How does a protein get a grip on a surface where greasy side chains sit right beside charged ones? This site on aminopyrimidine aminohydrolase is built mostly from helices, and it mixes leucines, alanines and aromatic rings with aspartates and glutamates. A binder, here a nanobody, has to cover nonpolar surface without stranding those charges away from water. Every structure and binding outcome that follows is computed, and none has been measured.

The target sequence: MRTTQRLYEAAHPIWEQCHDHPFVRGIGDGSLDLEKFRWFLLQDYLYLFDYARVFAYGVVKARDPGLMRTFSANVDAILGGEMKVHRAYMARLGITEEQVFSVQPALSNLSYTHYMLSCAAAGGPAEIIAAILSCSWSYAEIGTRLAAIPGAADHPFYGEWIRSYAGEDYQKTNDALVELMDTLAESCTEAEYQRLEEIFVNCSRYELGFWEMAWTLER

The starting nanobody: DVQLVESGGGLVQPGGSLRLSCVASGFSIRFFIMGWVRQAPGKGLEWVSDIKILGGADYADSVKGRFAISRDNAKNTLYLQMNRLKPEDTAVYYCARHSLVLFLPPSERIDIAGQGTQVTVSS

In silico complex, binder last:
Amino acid sequence: MRTTQRLYEAAHPIWEQCHDHPFVRGIGDGSLDLEKFRWFLLQDYLYLFDYARVFAYGVVKARDPGLMRTFSANVDAILGGEMKVHRAYMARLGITEEQVFSVQPALSNLSYTHYMLSCAAAGGPAEIIAAILSCSWSYAEIGTRLAAIPGAADHPFYGEWIRSYAGEDYQKTNDALVELMDTLAESCTEAEYQRLEEIFVNCSRYELGFWEMAWTLER
Amino acid sequence: DVQLVESGGGLVQPGGSLRLSCVASGFSIRFFIMGWVRQAPGKGLEWVSDIKILGGADYADSVKGRFAISRDNAKNTLYLQMNRLKPEDTAVYYCARHSLVLFLPPSERIDIAGQGTQVTVSS
Repeated sequence: MRTTQRLYEAAHPIWEQCHDHPFVRGIGDGSLDLEKFRWFLLQDYLYLFDYARVFAYGVVKARDPGLMRTFSANVDAILGGEMKVHRAYMARLGITEEQVFSVQPALSNLSYTHYMLSCAAAGGPAEIIAAILSCSWSYAEIGTRLAAIPGAADHPFYGEWIRSYAGEDYQKTNDALVELMDTLAESCTEAEYQRLEEIFVNCSRYELGFWEMAWTLER
Repeated sequence: DVQLVESGGGLVQPGGSLRLSCVASGFSIRFFIMGWVRQAPGKGLEWVSDIKILGGADYADSVKGRFAISRDNAKNTLYLQMNRLKPEDTAVYYCARHSLVLFLPPSERIDIAGQGTQVTVSS
């Protein structure tokens, strides 16, 4: 069995809770309170800086120059591209730069990003991809499921968010990350696999907690 | 440092076959989606085929069933077997490495390409 099939089976029950979460359902049916989406955006913006730092650990830890380039390019793409989408949504909501700079990470956000950074510092490329992939793959599934809801992808506010993660570009890149995970883990022992699974499942639990943080306006 | 060097092109009769090779240096192809694109005289770049990290392949409709992409990770080499060649297949063929970057626009997917090898199909 492929490593990523095992990882998927371990995390899938948690991802089903993410799909069923009222925040995620609210994006899909258009009912999500804008105050909750606003809080999500502010927290996710802060999260993305640390997500980029996790990729930067990949530059430090990878031995293959091509992999180093892959990790470096992802740092740049997050800081340039993904932040741009977030800034566009924040502008639509009237969020000022002062408000962004004054926001502190909620405890769930802080715990999640520090866990990922700790895993990256202690491990290598396989552990780093396991942490990153739990997020990217969960979003790829959410995007696909929400896009299947009639009218959801055409919603005048939330449609763009859905299309970003359901889109062919994001889906193909995530599929390639899944295959990279299998390649990085191809010679791992069962003990090494159990460490990868621990990271992947814990990060998936943090994903669910992030939706709950946004839903409850956790500080 | 990073290079892709294509070879195996040449002149061939319609219905003939060629096998293109692309030797990579400076990185391991086993971590990447690799592919072939081509440019016919006076035309833009045309996508030909990609091979995924674990070996699944996709092909342009114009070559499906005639071309076969493969990779040998131990030799760090990508191949394109071209069968039942047609005059329309005449082009410079380029080996390409695809970027594995979240949130990157499609136009930036190919991050390194080789210098190309000429394939000419004529009577």

Residues are numbered sequentially along each chain, not by an antibody scheme. Each trial modifies the running best, which at first is the starting nanobody.

Trial 1 makes the replacement Leu102→Pro, and predicted affinity is far lower. The binder's Leu102 nestles against the target's Phe55, Ser136, Thr173 and Leu177, while its backbone hydrogen-bonds to Asn74. With proline, no reliable binding arrangement emerges. Proline has less reach, lacks an amide hydrogen and restricts the backbone, so it may spoil both kinds of interaction.

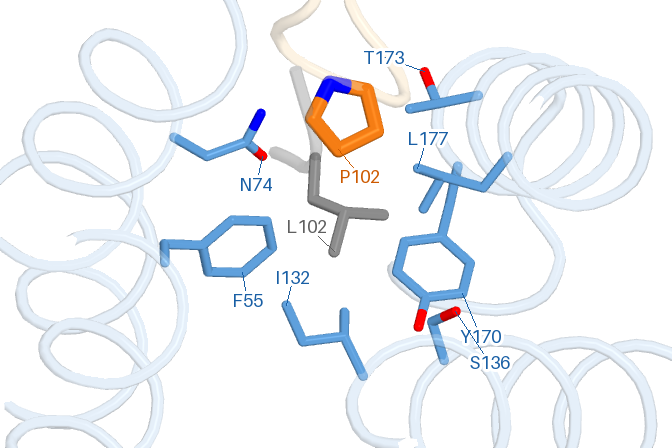
Leu102→Pro laid onto the earlier pose, with the old side chain gray, the new one orange, and target residues including Phe55, Asn74 and Leu177 blue. The close-ups each come from a single predicted structure, whose polar contacts are dashed; the text goes by what most predictions agree on, which may be fewer bonds.

In trial 2, Ser107→Ala is predicted to be deleterious. Ser107 has no consistent contact with the target, yet the alanine variant cannot be placed with confidence. The contacts do not explain this result.

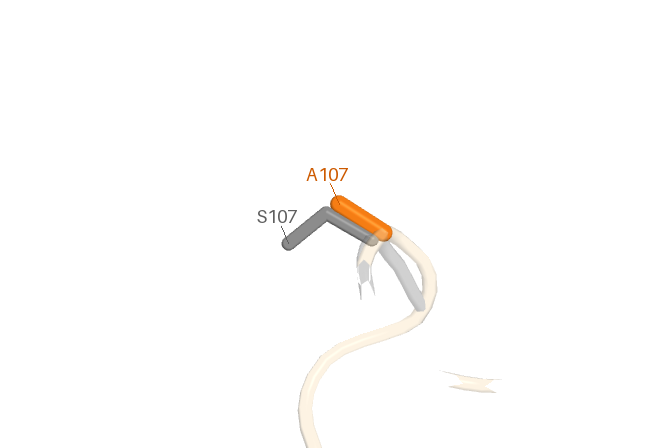
Ser107→Ala, with no target residue near enough to draw.

Trial 3 combines Lys52→Pro with Arg109→Phe and gives a much poorer predicted binder. Lys52 only grazes the target's Glu179, but Arg109 forms a salt bridge with the target's Asp169 and a hydrogen bond to its backbone. Phenylalanine can do neither, and proline may distort the chain around position 52. Either could explain why the modelled complex becomes uncertain.

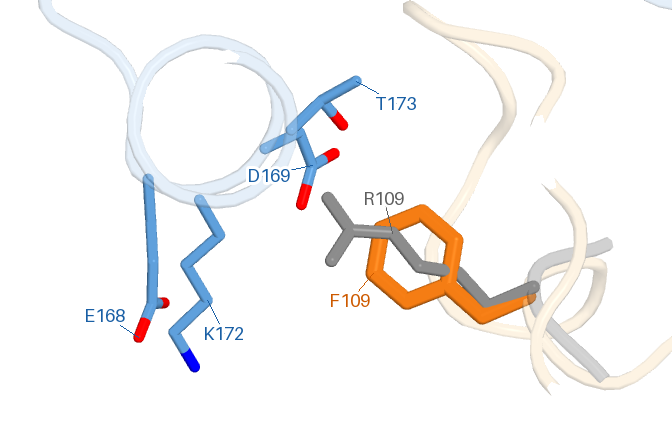
Arg109→Phe laid onto the earlier pose, near the target's Glu168, Asp169, Lys172 and Thr173.

With Phe31→Tyr in trial 4, predicted affinity is much lower. The binder's Phe31, in the first binding loop, rests against the target's Asp64, Leu67, Leu180, Thr183 and Leu184. Tyrosine adds only a hydroxyl, but the variant has no convincing docked position. This leucine-rich patch probably lacks room for the extra group or penalizes burying it.

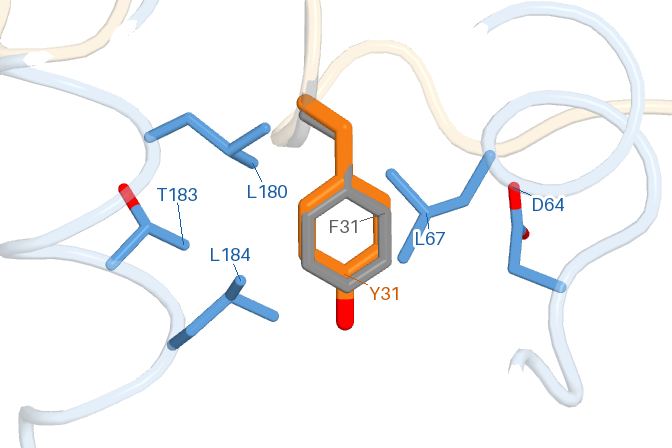
Phe31→Tyr among the target's Asp64, Leu67, Leu180, Thr183 and Leu184.

Trial 5, Phe31→Met, yields a poorer predicted binder, though the drop is smaller than with tyrosine. Again the nanobody's placement is uncertain. Methionine keeps the position nonpolar, which suggests that greasiness is not enough and that the flat, rigid ring matters too.

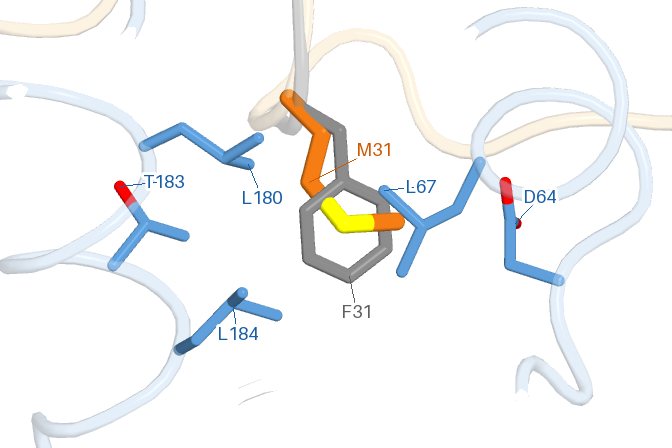
Phe31→Met beside target residues including Leu67, Leu180 and Leu184.

Trial 6 pairs Leu54→Asp with Pro106→Val, a combination predicted to be strongly deleterious. Leu54, in the second binding loop, lies against the target's Glu179 and Asp182 and makes a backbone hydrogen bond to Glu179, while Pro106 leans on the target's Asp169. The variant gives no dependable complex. Repulsion between the new aspartate and its acidic neighbors is a plausible cause, but the valine's share cannot be separated out.

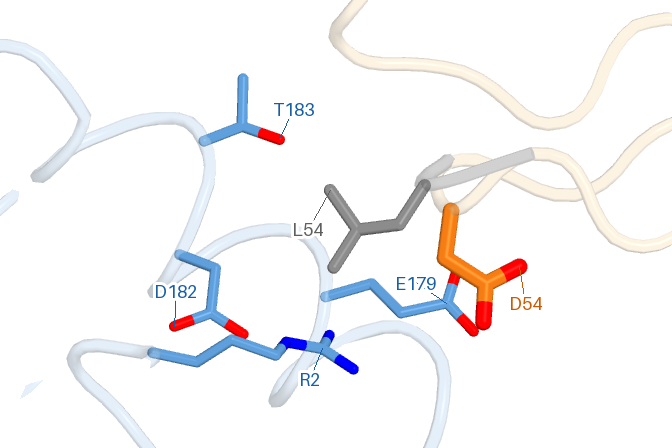
Leu54→Asp near the target's Arg2, Glu179, Asp182 and Thr183.

In trial 7 the replacement is Pro106→Ala, and predicted affinity is higher. Alanine only brushes the target's Asp169, where proline pressed against it, and the binder's Phe103 loses its contact with the target's Tyr170. Lost contacts do not account for a gain, though removing proline's ring may let the long third loop settle more comfortably. This variant becomes the running best.

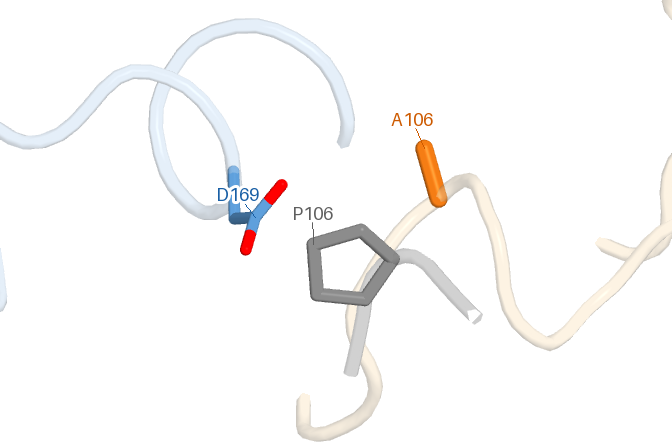
Pro106→Ala next to the target's Asp169.

Trial 8 brings Ala106→Ser together with Ser107→Ala, producing a better predicted binder. Position 106 goes from a glancing touch to a backbone hydrogen bond with the target's Asp169, while position 107 still has no regular partner. The new bond is an appealing explanation, especially as Ser107→Ala was unfavorable alone. But that trial had proline next door, so neither replacement can take sole credit. Both are carried forward.

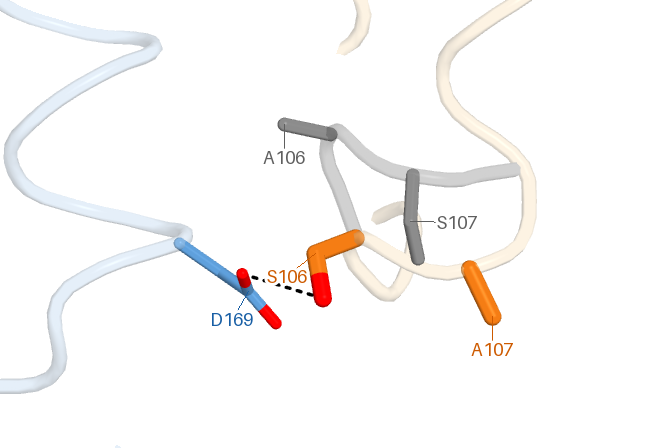
Ala106→Ser and Ser107→Ala with the target's Asp169.

Trial 9 introduces Leu54→Lys, and predicted affinity is far higher. Lysine keeps the backbone hydrogen bond to the target's Glu179 and the packing against Glu179 and Asp182, and it adds a salt bridge to Glu186. Its hydrocarbon stem apparently does leucine's job while its positive tip reaches another carboxylate. That reading also fits the poor showing of the pair containing Asp54. Lys54 joins the running best.

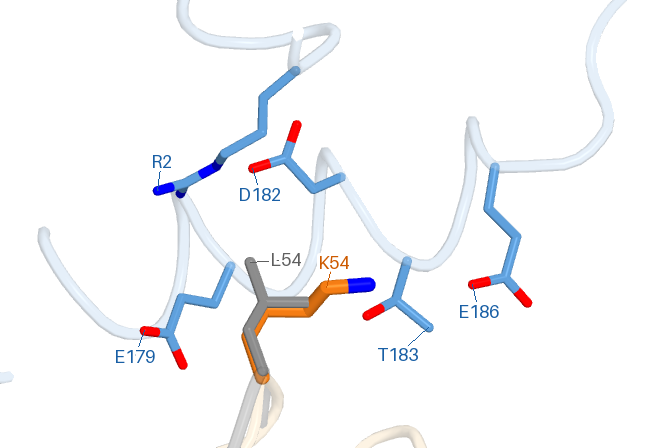
Leu54→Lys near target residues including Glu179, Asp182 and Glu186.

Val101→Leu, in trial 10, is predicted to be strongly deleterious. Leucine touches the target's Ala73 and Asn74 just as valine does, but other contacts suffer. The binder's Leu100 parts from the target's Leu180, its Leu102 from Ser136, and its Ser106 loses a hydrogen bond to Asp169. The longer side chain seems to act as a wedge that shifts the loop.

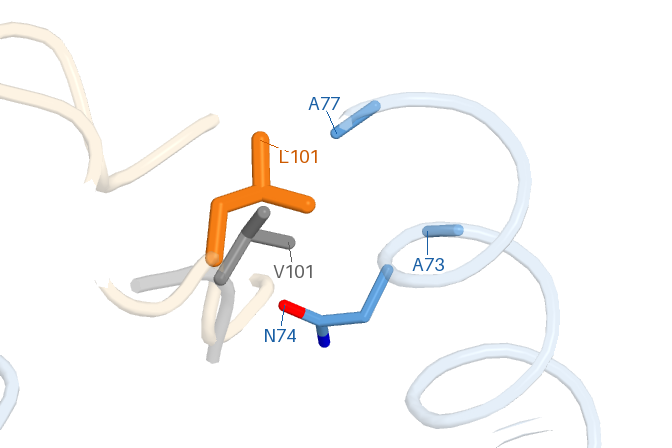
Val101→Leu against the target's Ala73, Asn74 and Ala77.

Trial 11, Phe31→Lys, makes a far poorer predicted binder, with no trustworthy fit to the target. A flexible, charged chain replaces the ring that lay among the target's Leu67, Leu180 and Leu184. The target's Asp64 is close by, but presumably cannot repay the cost of burying a charge among leucines.

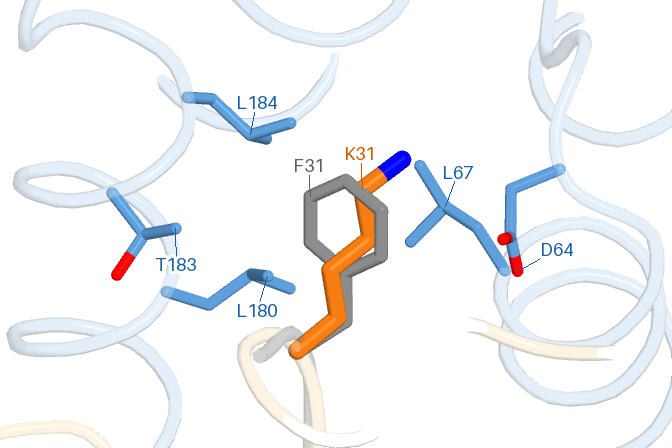
Phe31→Lys laid onto the earlier pose, with the target's Asp64, Leu67, Leu180, Thr183 and Leu184.

After Ile53→Asn in trial 12, predicted affinity is lower. Isoleucine contacts the target's Glu179 and Leu180 and makes a backbone hydrogen bond to Glu179. Asparagine stays against Glu179 and finds a hydrogen bond to Thr183, but gives up Leu180 and the backbone bond. The binder's Ile33 and Lys52 move onto Glu179, while its Lys54 lets go of that residue and its Phe32 leaves the target's Gly66. The new polar contact appears to be a poor trade for the original seating.

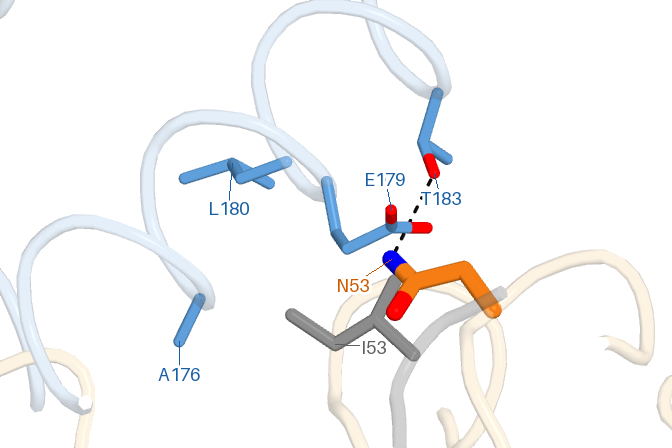
Ile53→Asn near the target's Ala176, Glu179, Leu180 and Thr183.

Trial 13 reverses a charge with Arg109→Asp, which is predicted to be deleterious. In the running best, Arg109 hydrogen-bonds to the target's Thr173 and the backbone of Asp169. Aspartate, shorter and likely repelled by Asp169, makes no lasting contact, and the binder's Leu100 comes away from the target's Ala176, Leu177 and Leu180. Gains elsewhere, including a salt bridge from the binder's Asp111 to the target's Arg69, evidently do not compensate.

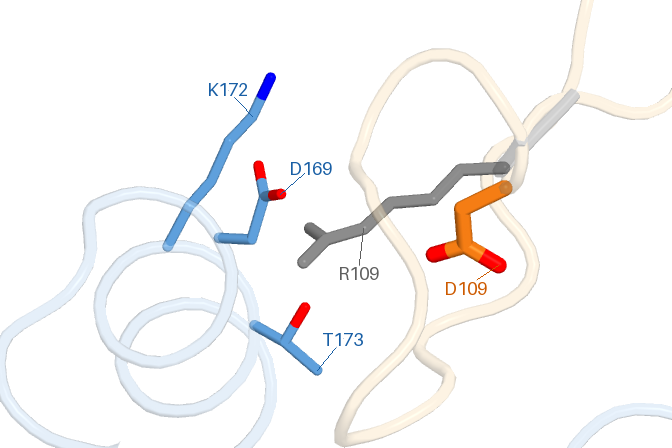
Arg109→Asp beside the target's Asp169, Lys172 and Thr173.

Trial 14 combines Ser28→Arg and Arg109→His, and predicted affinity is much lower. Arg28 keeps the backbone hydrogen bond to the target's Asp64, but serine's additional hydrogen bond gives way to simple packing, with no salt bridge. His109 only skims the target's Asp169 and Thr173, and the binder's Leu102 loses the target's Phe55. Both replaced positions shed hydrogen bonds, so either or both may be responsible.

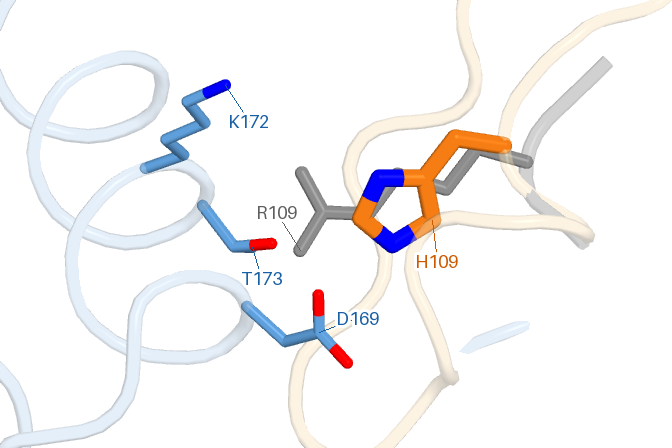
Arg109→His beside the target's Asp169, Lys172 and Thr173.

In trial 15, Asp111→Glu gives a poorer predicted binder. Both side chains carry the same charge and make only marginal contact with the target's Arg69, so the interface offers no clear reason.

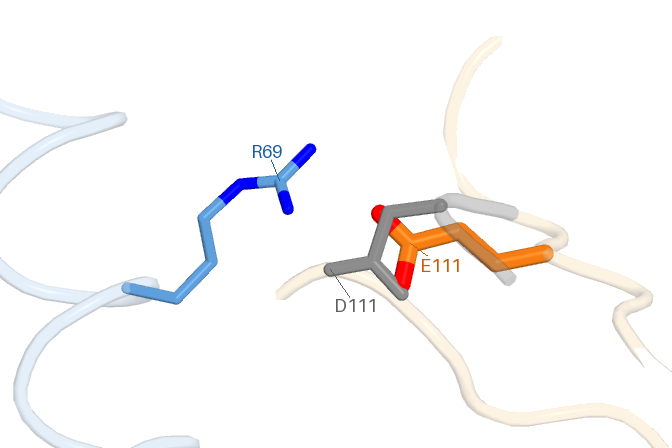
Asp111→Glu near the target's Arg69.

Gly26→Ser, in trial 16, is predicted to be about neutral. Glycine lightly touches the target's Pro65, and serine grazes both Pro65 and Gly66. Farther away, the binder's Phe103 trades the target's Glu82 for Met83. This edge of the interface seems to have room for a small side chain without rewarding it, and the running best keeps glycine.

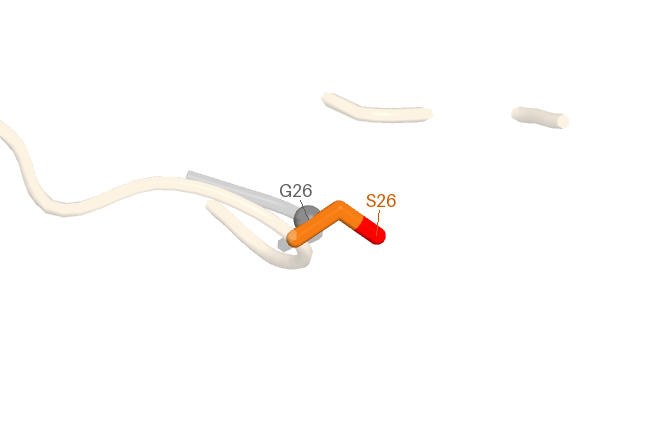
Gly26→Ser, with no target residue within drawing distance.

Trial 17 makes Ile29→Met, and predicted affinity is essentially unchanged. Neither side chain steadily engages the target. The neighboring Ser28 loses a hydrogen bond to the target's Asp64 at no apparent cost, hinting that this bond is dispensable. The replacement is not kept.

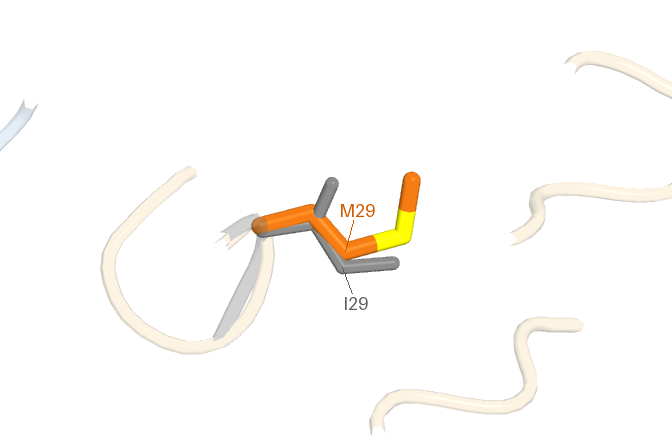
Ile29→Met, with no target residue close enough to show.

The overall best is the design from trial 9, a far better predicted binder than the start, with a confidently modelled interface. It differs from the starting nanobody by Leu54→Lys, Pro106→Ser and Ser107→Ala.

Its sequence: DVQLVESGGGLVQPGGSLRLSCVASGFSIRFFIMGWVRQAPGKGLEWVSDIKIKGGADYADSVKGRFAISRDNAKNTLYLQMNRLKPEDTAVYYCARHSLVLFLPSAERIDIAGQGTQVTVSS

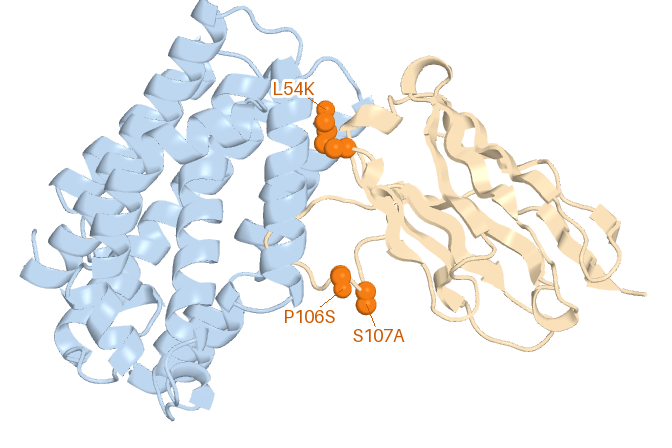
The whole final complex, with the target pale blue, the binder pale orange, and the side chains of Lys54, Ser106 and Ala107 as orange spheres.

What does this target want? The predictions favor closely fitted nonpolar side chains on its greasy patches. The binder's Phe31 covers the target's Leu67, Leu180 and Leu184, and is preferred over tyrosine, methionine and lysine. Ile53 also reaches Leu180 and fares better than asparagine. In the third loop, Leu100, Val101, Leu102 and Phe103 spread across the target's helices, with backbone hydrogen bonds to its Asn74. Position 101 appears to need a compact side chain, and position 102 favors leucine over proline.

Around those patches, the predictions favor positive charges and hydrogen-bonding groups facing the target's acids. The binder's Lys54 and Arg30 both pair with Glu186, while its Arg109 and Ser106, the latter accompanied by Ala107, hold Asp169. The things to avoid are polar groups in the leucine patch, extra bulk at 101, proline at 102 or 106, a shorter side chain at 109, and probably any new negative charge facing the target's carboxylates.